The starting design was a nanobody set against a DUF6922 domain-containing protein from Bacteroidales, meeting it with all three CDRs and part of its framework.

Target sequence: MTIFDEYKTYTGDSSISPSLLWEYDLSHFDWWKTRKVVVQRVIERGWLKDFYAAFNLYGGIEGFREIIKEIPYLSARDMNFVCIVFDLKKEELKCYTRKLLREQLLNS

Starting nanobody: EVQLQASGGGLVQAGGSLRLSCAASRSLSSFVVLGWYRQAPGKQRELVASINDYGITNYPDSVKGRFAISRDNAENTVYLQMNSLKPEDTAVYYCNTIDNTIKQFWGQGTQVTVSS

Backbone model:
């Protein structure tokens, strides 16, 4: 059970809020190539409908979850959020392992 | 403007199979997601299958392993192969597409009736 249980039966119109991607020309936007940016923006500032739209684009909750793992940067707050909500461990996240490697390099 | 023409519905015995087709008026490569939904009387419309332009599929547990979505870009047609049909699969089935501006397009439904 997650806050997304209603997604399974949700068929209402939903779109990614343009304000999440305000600096991009959406008429020439490759939604798959930019999936990490889109998913990051939805995590950082999205409302429930933005999550549903991203789920539709990326193969459901499971597809969205796999993209989270590949995001190169998330704040500590957002890392905690995705781990709780999407049942992920920090060690599965590229953004976490990259942060640890950066800290190790600074201390070497 | 996108037109979607769904067909292939009908009456079938439990345990049987049907293949639904959805012909699009535009190249399938212009869509980022292709999908099928269904609605039984008195129930909400629900997702049955979707596939994106990189082949990522999404199925609810109720149909996983029994239904398969596919596409034929040369014929601009989306398919839904439905196997091991059950009476609870009885519904009107709709095809749906999402374009690169995240605009949704819907076809008219085709009735599938599964008798026990």
């Amino acid at each position: 059970m997650t806050i997304f249980d209603e997604y399974k039966t949700y068929t209402g119109d939903s779109s990614i809020s343009p304000s999440l991607l305000w600096e991009y020309d959406l008429s020439h936007f490759d939604w798959w190539k930019t999936r990490k940016v889109v998913v990051q923006r939805v995590i950082e500032r999205g409302w429930l409908k933005d999550f549903y739209a991203a789920f539709n684009l990326y193969g459901g909750i499971e597809g969205f979850r796999e993209i989270i793992k590949e995001i190169p940067y998330l704040s500590a707050r957002d890392m905690n959020f995705v781990c709780i909500v999407f049942d992920l461990k920090k060690e599965e996240l590229k953004c976490y392992t990259r942060k640890l490697l950066r800290e190790q390099l600074l201390n070497s | 403007e996108v037109q979607l023409q769904a067909s292939g519905g009908g009456l079938v015995q439990a345990g049987g199979s049907l293949r639904l087709s959805c012909a699009a008026s535009r190249s399938l490569s212009s869509f980022v997601v292709l999908g099928w939904y269904r609605q039984a009387p008195g129930k909400q419309r629900e997702l049955v299958a979707s596939i994106n332009d990189y082949g990522i599929t999404n199925y609810p547990d109720s149909v996983k392993g029994r239904f398969a979505i596919s596409r034929d870009n040369a014929e601009n047609t989306v398919y839904l192969q439905m196997n091991s049909l059950k009476p609870e699969d009885t519904a009107v089935y709709y095809c749906n597409t999402i374009d690169n501006t995240i605009k949704q397009f819907w076809g008219q439904g085709t009735q599938v009736t599964v008798s026990s």

Residues are numbered sequentially along each chain, not by an antibody scheme. In CDR3, the binder's I102 lay against target S15, W31 and L57, and N100 made a backbone hydrogen bond to target W31. In CDR2, Y54 and I56 leaned on target W32, and N58 on target G59. V33 in CDR1 met target L57, while framework residues Y37 and R45 rested on target T11. All structures and effects on binding here were computed, not measured, and may be mistaken. Each mutant was compared with the reference, the best design up to that point.

I56G scored below the reference. The binder's isoleucine had covered part of target W32, and glycine left no side chain to do so. The mutant could not be placed reliably on the target, which suggested that the starting arrangement relied on this nonpolar contact.

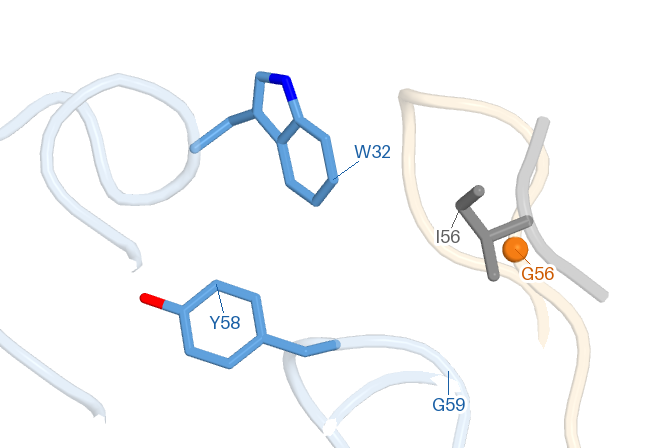
I56G beside target W32, Y58 and G59, with the old side chain in gray, the new one in orange and target residues in blue. The close-ups each come from a single predicted structure, whose polar contacts are dashed; some don't hold up in repeat predictions, and the text doesn't count them.

V33W/Y54L also came in below the reference, and its position on the target was uncertain. V33 had fitted against target L57, where tryptophan may have been too bulky. Y54 had offered target W32 an aromatic ring, which leucine lacks. Either change could have been responsible.

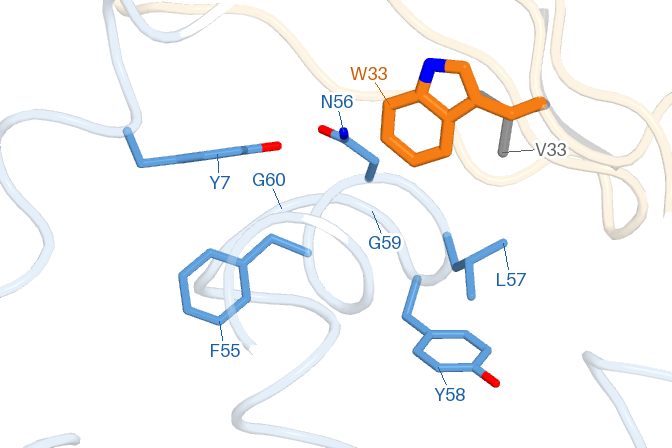
V33W laid onto the earlier design's pose, near target F55, N56 and L57.

The score for D53K/N100Y fell below the reference. Binder D53 had only grazed target W32, but lysine reversed the charge in CDR2. N100 had bonded to target W31 through the backbone, and a large ring there may have disturbed the loop's approach. No dependable pose emerged to tell these possibilities apart.

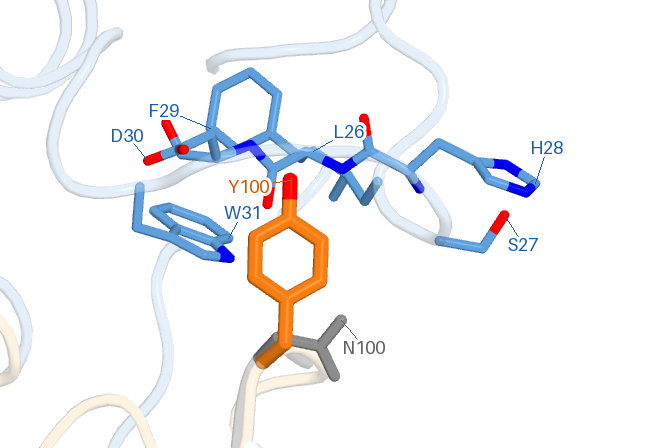
N100Y laid onto the earlier design's pose, among target L26, F29, D30 and W31.

I56G/I102L scored above the reference and replaced it. Binder L102 kept the contacts with target S15 and W31, gave up L57 and reached I16 and L26, while G56 left target W32 and just brushed G59. The whole nanobody shifted. Its V33 now met target N56, S50 hydrogen-bonded to that same asparagine, and N52 settled against target L57. R45 lost target T11, and N58 lost target G59.

Since I56G alone had hurt, the leucine was the likely source of the gain, alone or in concert with the glycine. Leucine branches farther from the backbone than isoleucine does, which may have let it reach deeper among these nonpolar side chains.

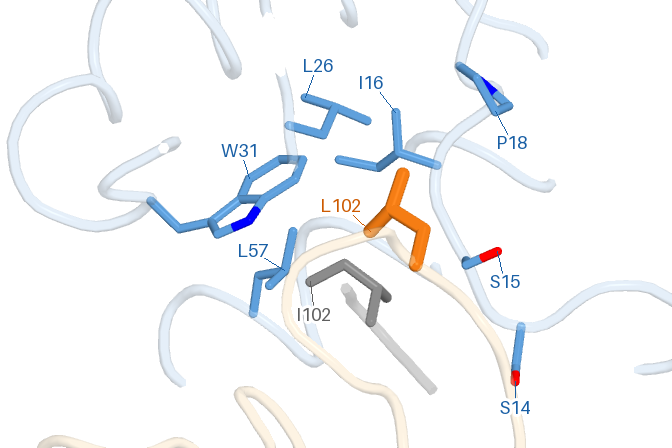
I102L with target S15, I16, P18, L26, W31 and L57.

Y54V/Q104K landed far below the new reference, with no trustworthy placement. Valine removed the ring that had lain against target W32. Binder Q104 had only skimmed target D13, S14 and S15, and although lysine might in principle pair with the aspartate, no net benefit appeared. The lost ring was a plausible cause, but was not tested separately.

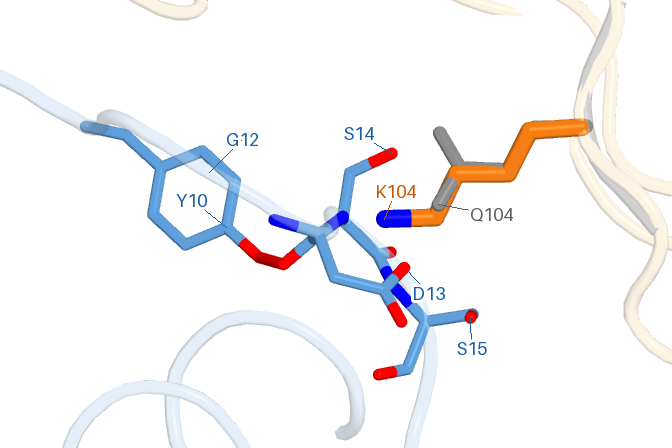
Q104K laid onto the earlier design's pose, near target D13, S14 and S15.

N96D/L102F scored far below the reference too, and its pose was unresolved. Binder N96 had no consistent contact with the target, so the added negative charge may have acted on the nanobody itself. L102 had nestled among target S15, I16, L26 and W31, a space that a rigid phenyl ring might not fit.

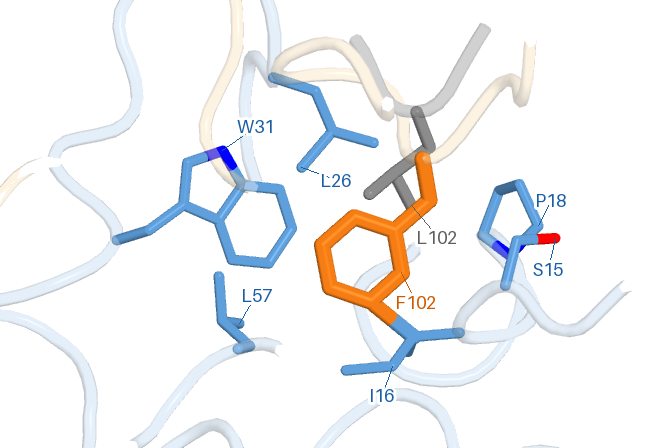
L102F with target S15, I16, L26 and W31.

V33T dropped the score far below the reference. The valine had sat against target N56 and L57. Threonine has nearly the same shape but trades a methyl for a hydroxyl, and this was enough to leave the pose in doubt. The likely cost was burying a polar group beside the target's leucine.

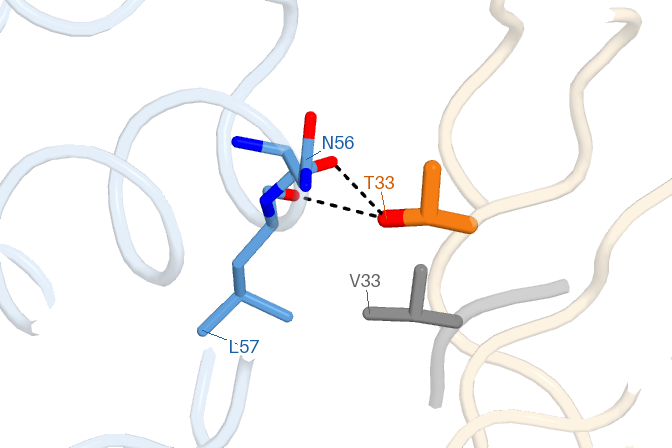
V33T beside target N56 and L57.

With S50F, the design scored far below the reference. The binder's serine had been tucked against target N56 and hydrogen-bonded to it. Phenylalanine could not make that bond and probably crowded the site, and no reliable complex was predicted.

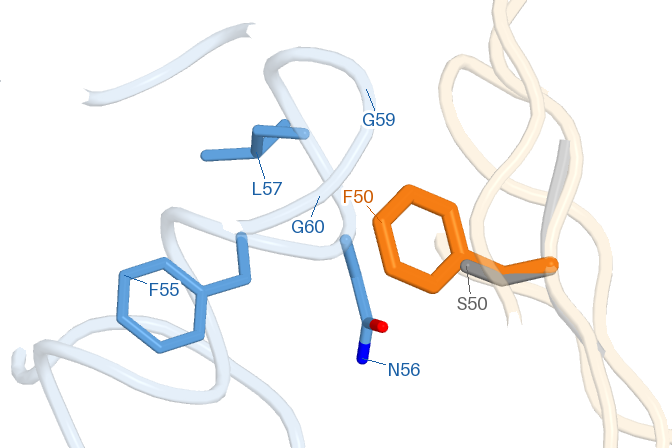
S50F laid onto the earlier design's pose, near target F55, N56 and L57.

I98V scored above the reference and was carried forward. The CDR3 isoleucine had made only glancing contact with target S14, and the shorter valine made no lasting contact at all. Elsewhere, binder K64 gained a salt bridge with target E62. A small adjustment of the loop or pose was possible, but the local contacts did not explain the gain.

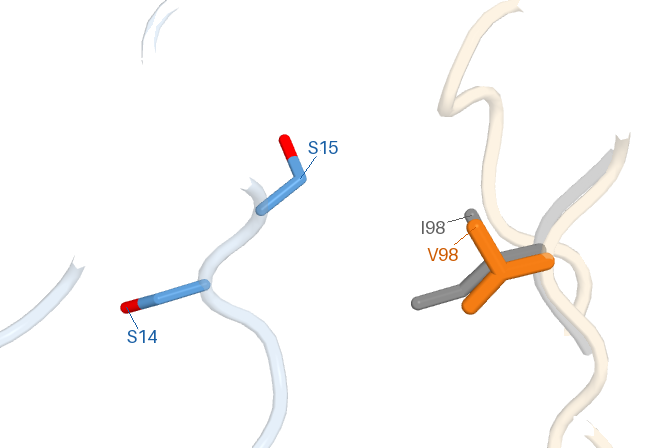
I98V near target S14 and S15.

S50H finished far below the reference, without a dependable pose. Histidine, unlike phenylalanine, can hydrogen-bond, yet it did not stand in for the serine at target N56. The two results together suggested that binder position 50 had little room for a ring, polar or not.

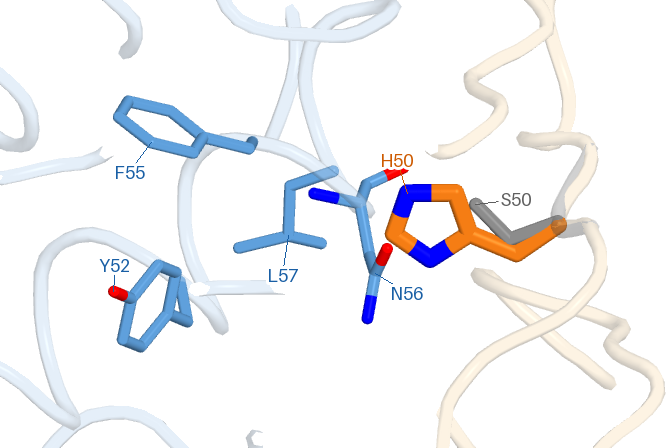
S50H laid onto the earlier design's pose, near target F55, N56 and L57.

G56V/L102G scored far below the reference. The nanobody took up a different pose, in which V56 reached target W32, where the glycine had only brushed G59. G102, however, lost the leucine's hold on target S15, I16, L26 and W31, and merely skirted S14 and L57. Regaining a contact in CDR2 apparently could not make up for emptying the CDR3 site.

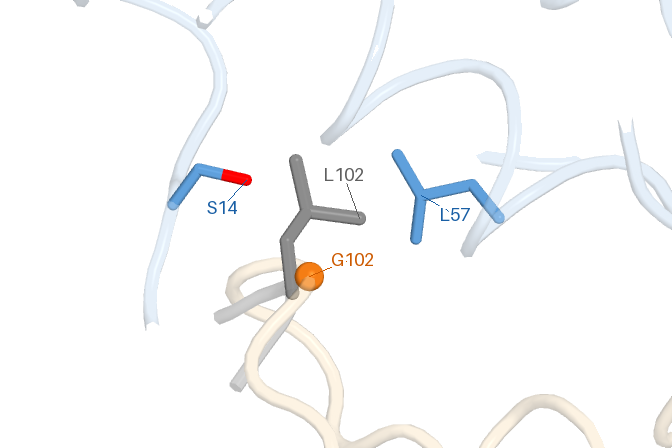
L102G, with the old binder laid onto the new pose, near target S14 and L57.

Y54K put the score far below the reference. The tyrosine had rested on target W32 and hydrogen-bonded to its backbone. Lysine offered a flexible, charged chain in place of a flat ring, and the mutant found no well-defined position. This single change supported the idea that the target's tryptophan favored an aromatic neighbor.

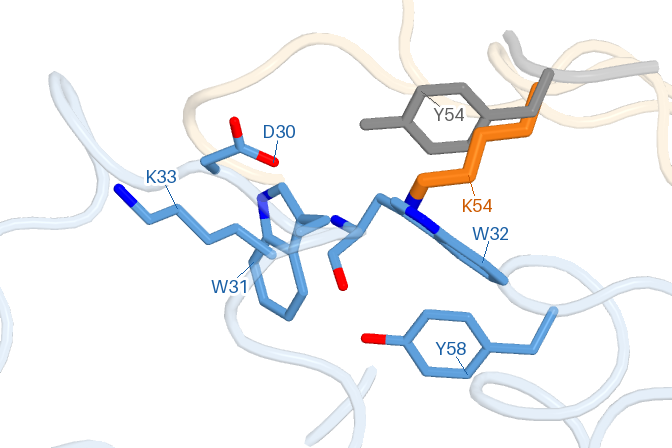
Y54K laid onto the earlier design's pose, near target W31, W32, K33 and Y58.

V32I/Y54W scored above the reference and took its place. Binder I32 kept the valine's contact with target L57 and extended to W31. W54 gave up the tyrosine's hydrogen bond but spread across target W31, W32, L57 and Y58. Framework L47 also came against target N56, while binder N58 lost a contact with target F55 and the K64 salt bridge disappeared. Broader coverage of the nonpolar patch seemed to outweigh these losses, though the credit could not be divided between the changes.

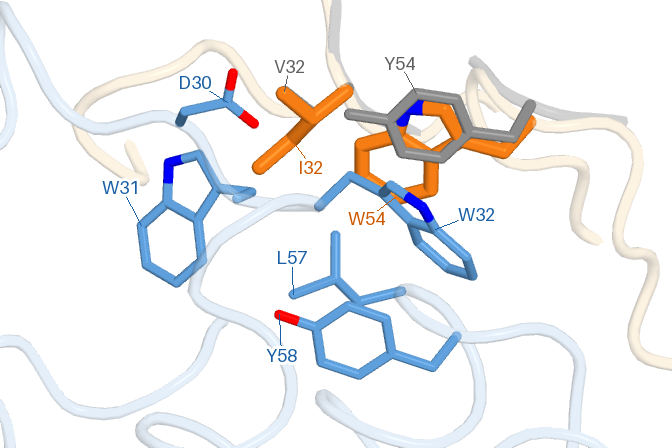
V32I/Y54W with target W31, W32, L57 and Y58.

I32V/L102I, which restored two starting residues, scored far below the reference. Binder V32 held target L57 but no longer reached W31. I102 kept target S15 and W31, but lost I16, P18, L26 and the leucine's backbone hydrogen bond to S15. Binder L47 and S50 both parted from target N56, and Y37 returned to target T11, as in the starting design. This fitted the idea that leucine helped hold the shifted pose, although the shorter residue 32 may have contributed.

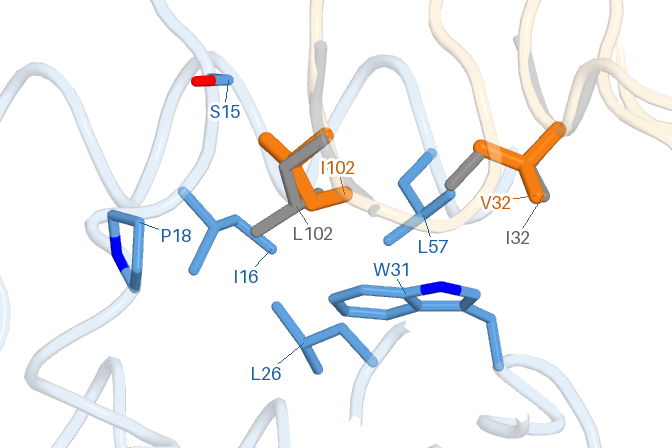
I32V/L102I with target S15, I16, P18, L26, W31 and L57.

S50R/N52Q came out far below the reference and could not be placed with any certainty. Binder S50 had hydrogen-bonded to target N56, and N52 to the backbone of target L57 while lying against that residue. Both replacements could still form hydrogen bonds, but their extra length probably did not suit such close quarters.

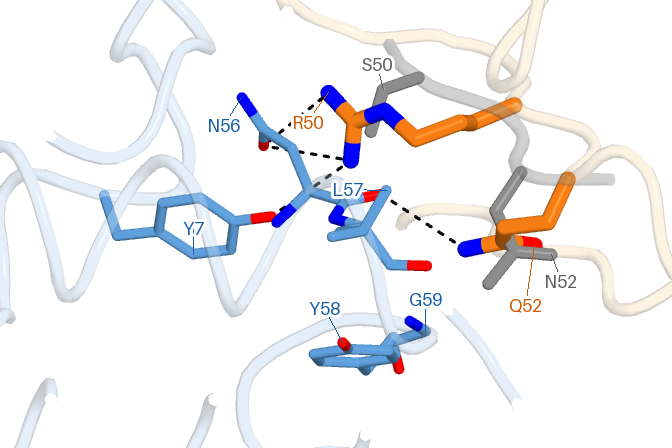
S50R/N52Q near target N56, L57, Y58 and G59.

N58S/L102Q scored far below the reference, its pose likewise uncertain. Binder N58 had hydrogen-bonded to target N56 and touched G60, and serine may have been too short to do the same. Glutamine put a polar amide where L102 had been surrounded by target I16, P18, L26 and W31. Either could have been costly.

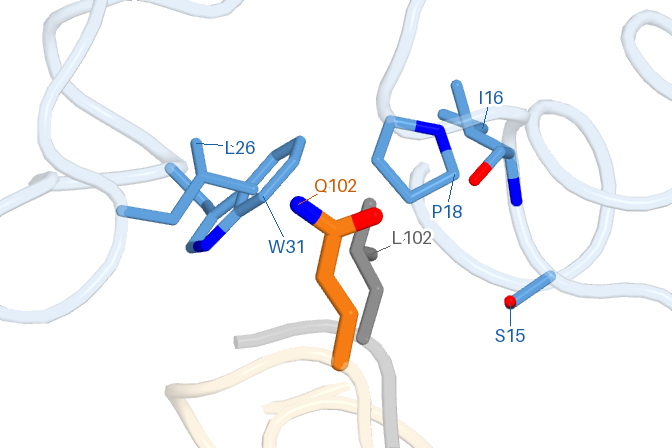
L102Q laid onto the earlier design's pose, among target S15, I16, P18, L26 and W31.

The best design overall was V32I/Y54W/I56G/I98V/I102L. It scored far above the start, and its interface was predicted with moderate confidence.

Final nanobody: EVQLQASGGGLVQAGGSLRLSCAASRSLSSFIVLGWYRQAPGKQRELVASINDWGGTNYPDSVKGRFAISRDNAENTVYLQMNSLKPEDTAVYYCNTVDNTLKQFWGQGTQVTVSS

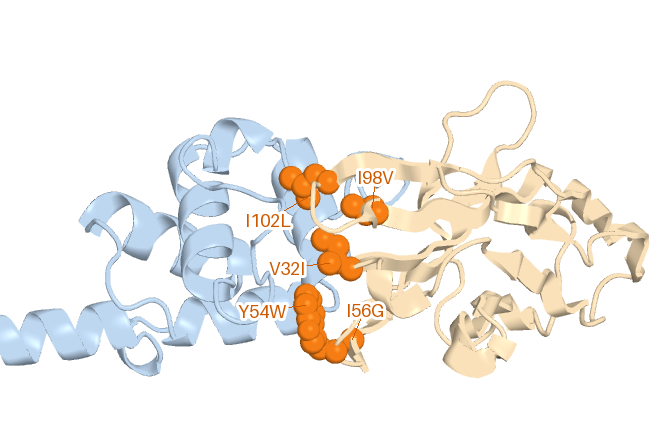
The final complex, with the target in pale blue, the binder in pale orange and the side chains that differ from the start as orange spheres.

On this target, the predictions favored nonpolar coverage around W31, supported by compact polar contacts. The binder did best with leucine at 102, against target S15, I16, P18, L26 and W31, and with a large aromatic at 54, spanning target W31, W32, L57 and Y58. Aliphatic I32 and V33 covered target L57. Binder Y37, S50 and N58 hydrogen-bonded to target N56, while N52 bonded to the backbone of target L57 and N100 to those of L26 and F29. Glycine at 56 helped only in a mutant that also carried L102, and valine at 98 was favored for unclear reasons.

The clearest things for a binder to avoid, according to the predictions, were a ring at 50, a hydroxyl at 33 and lysine at 54. Every mutant that replaced L102 also scored far lower, though each carried a second change.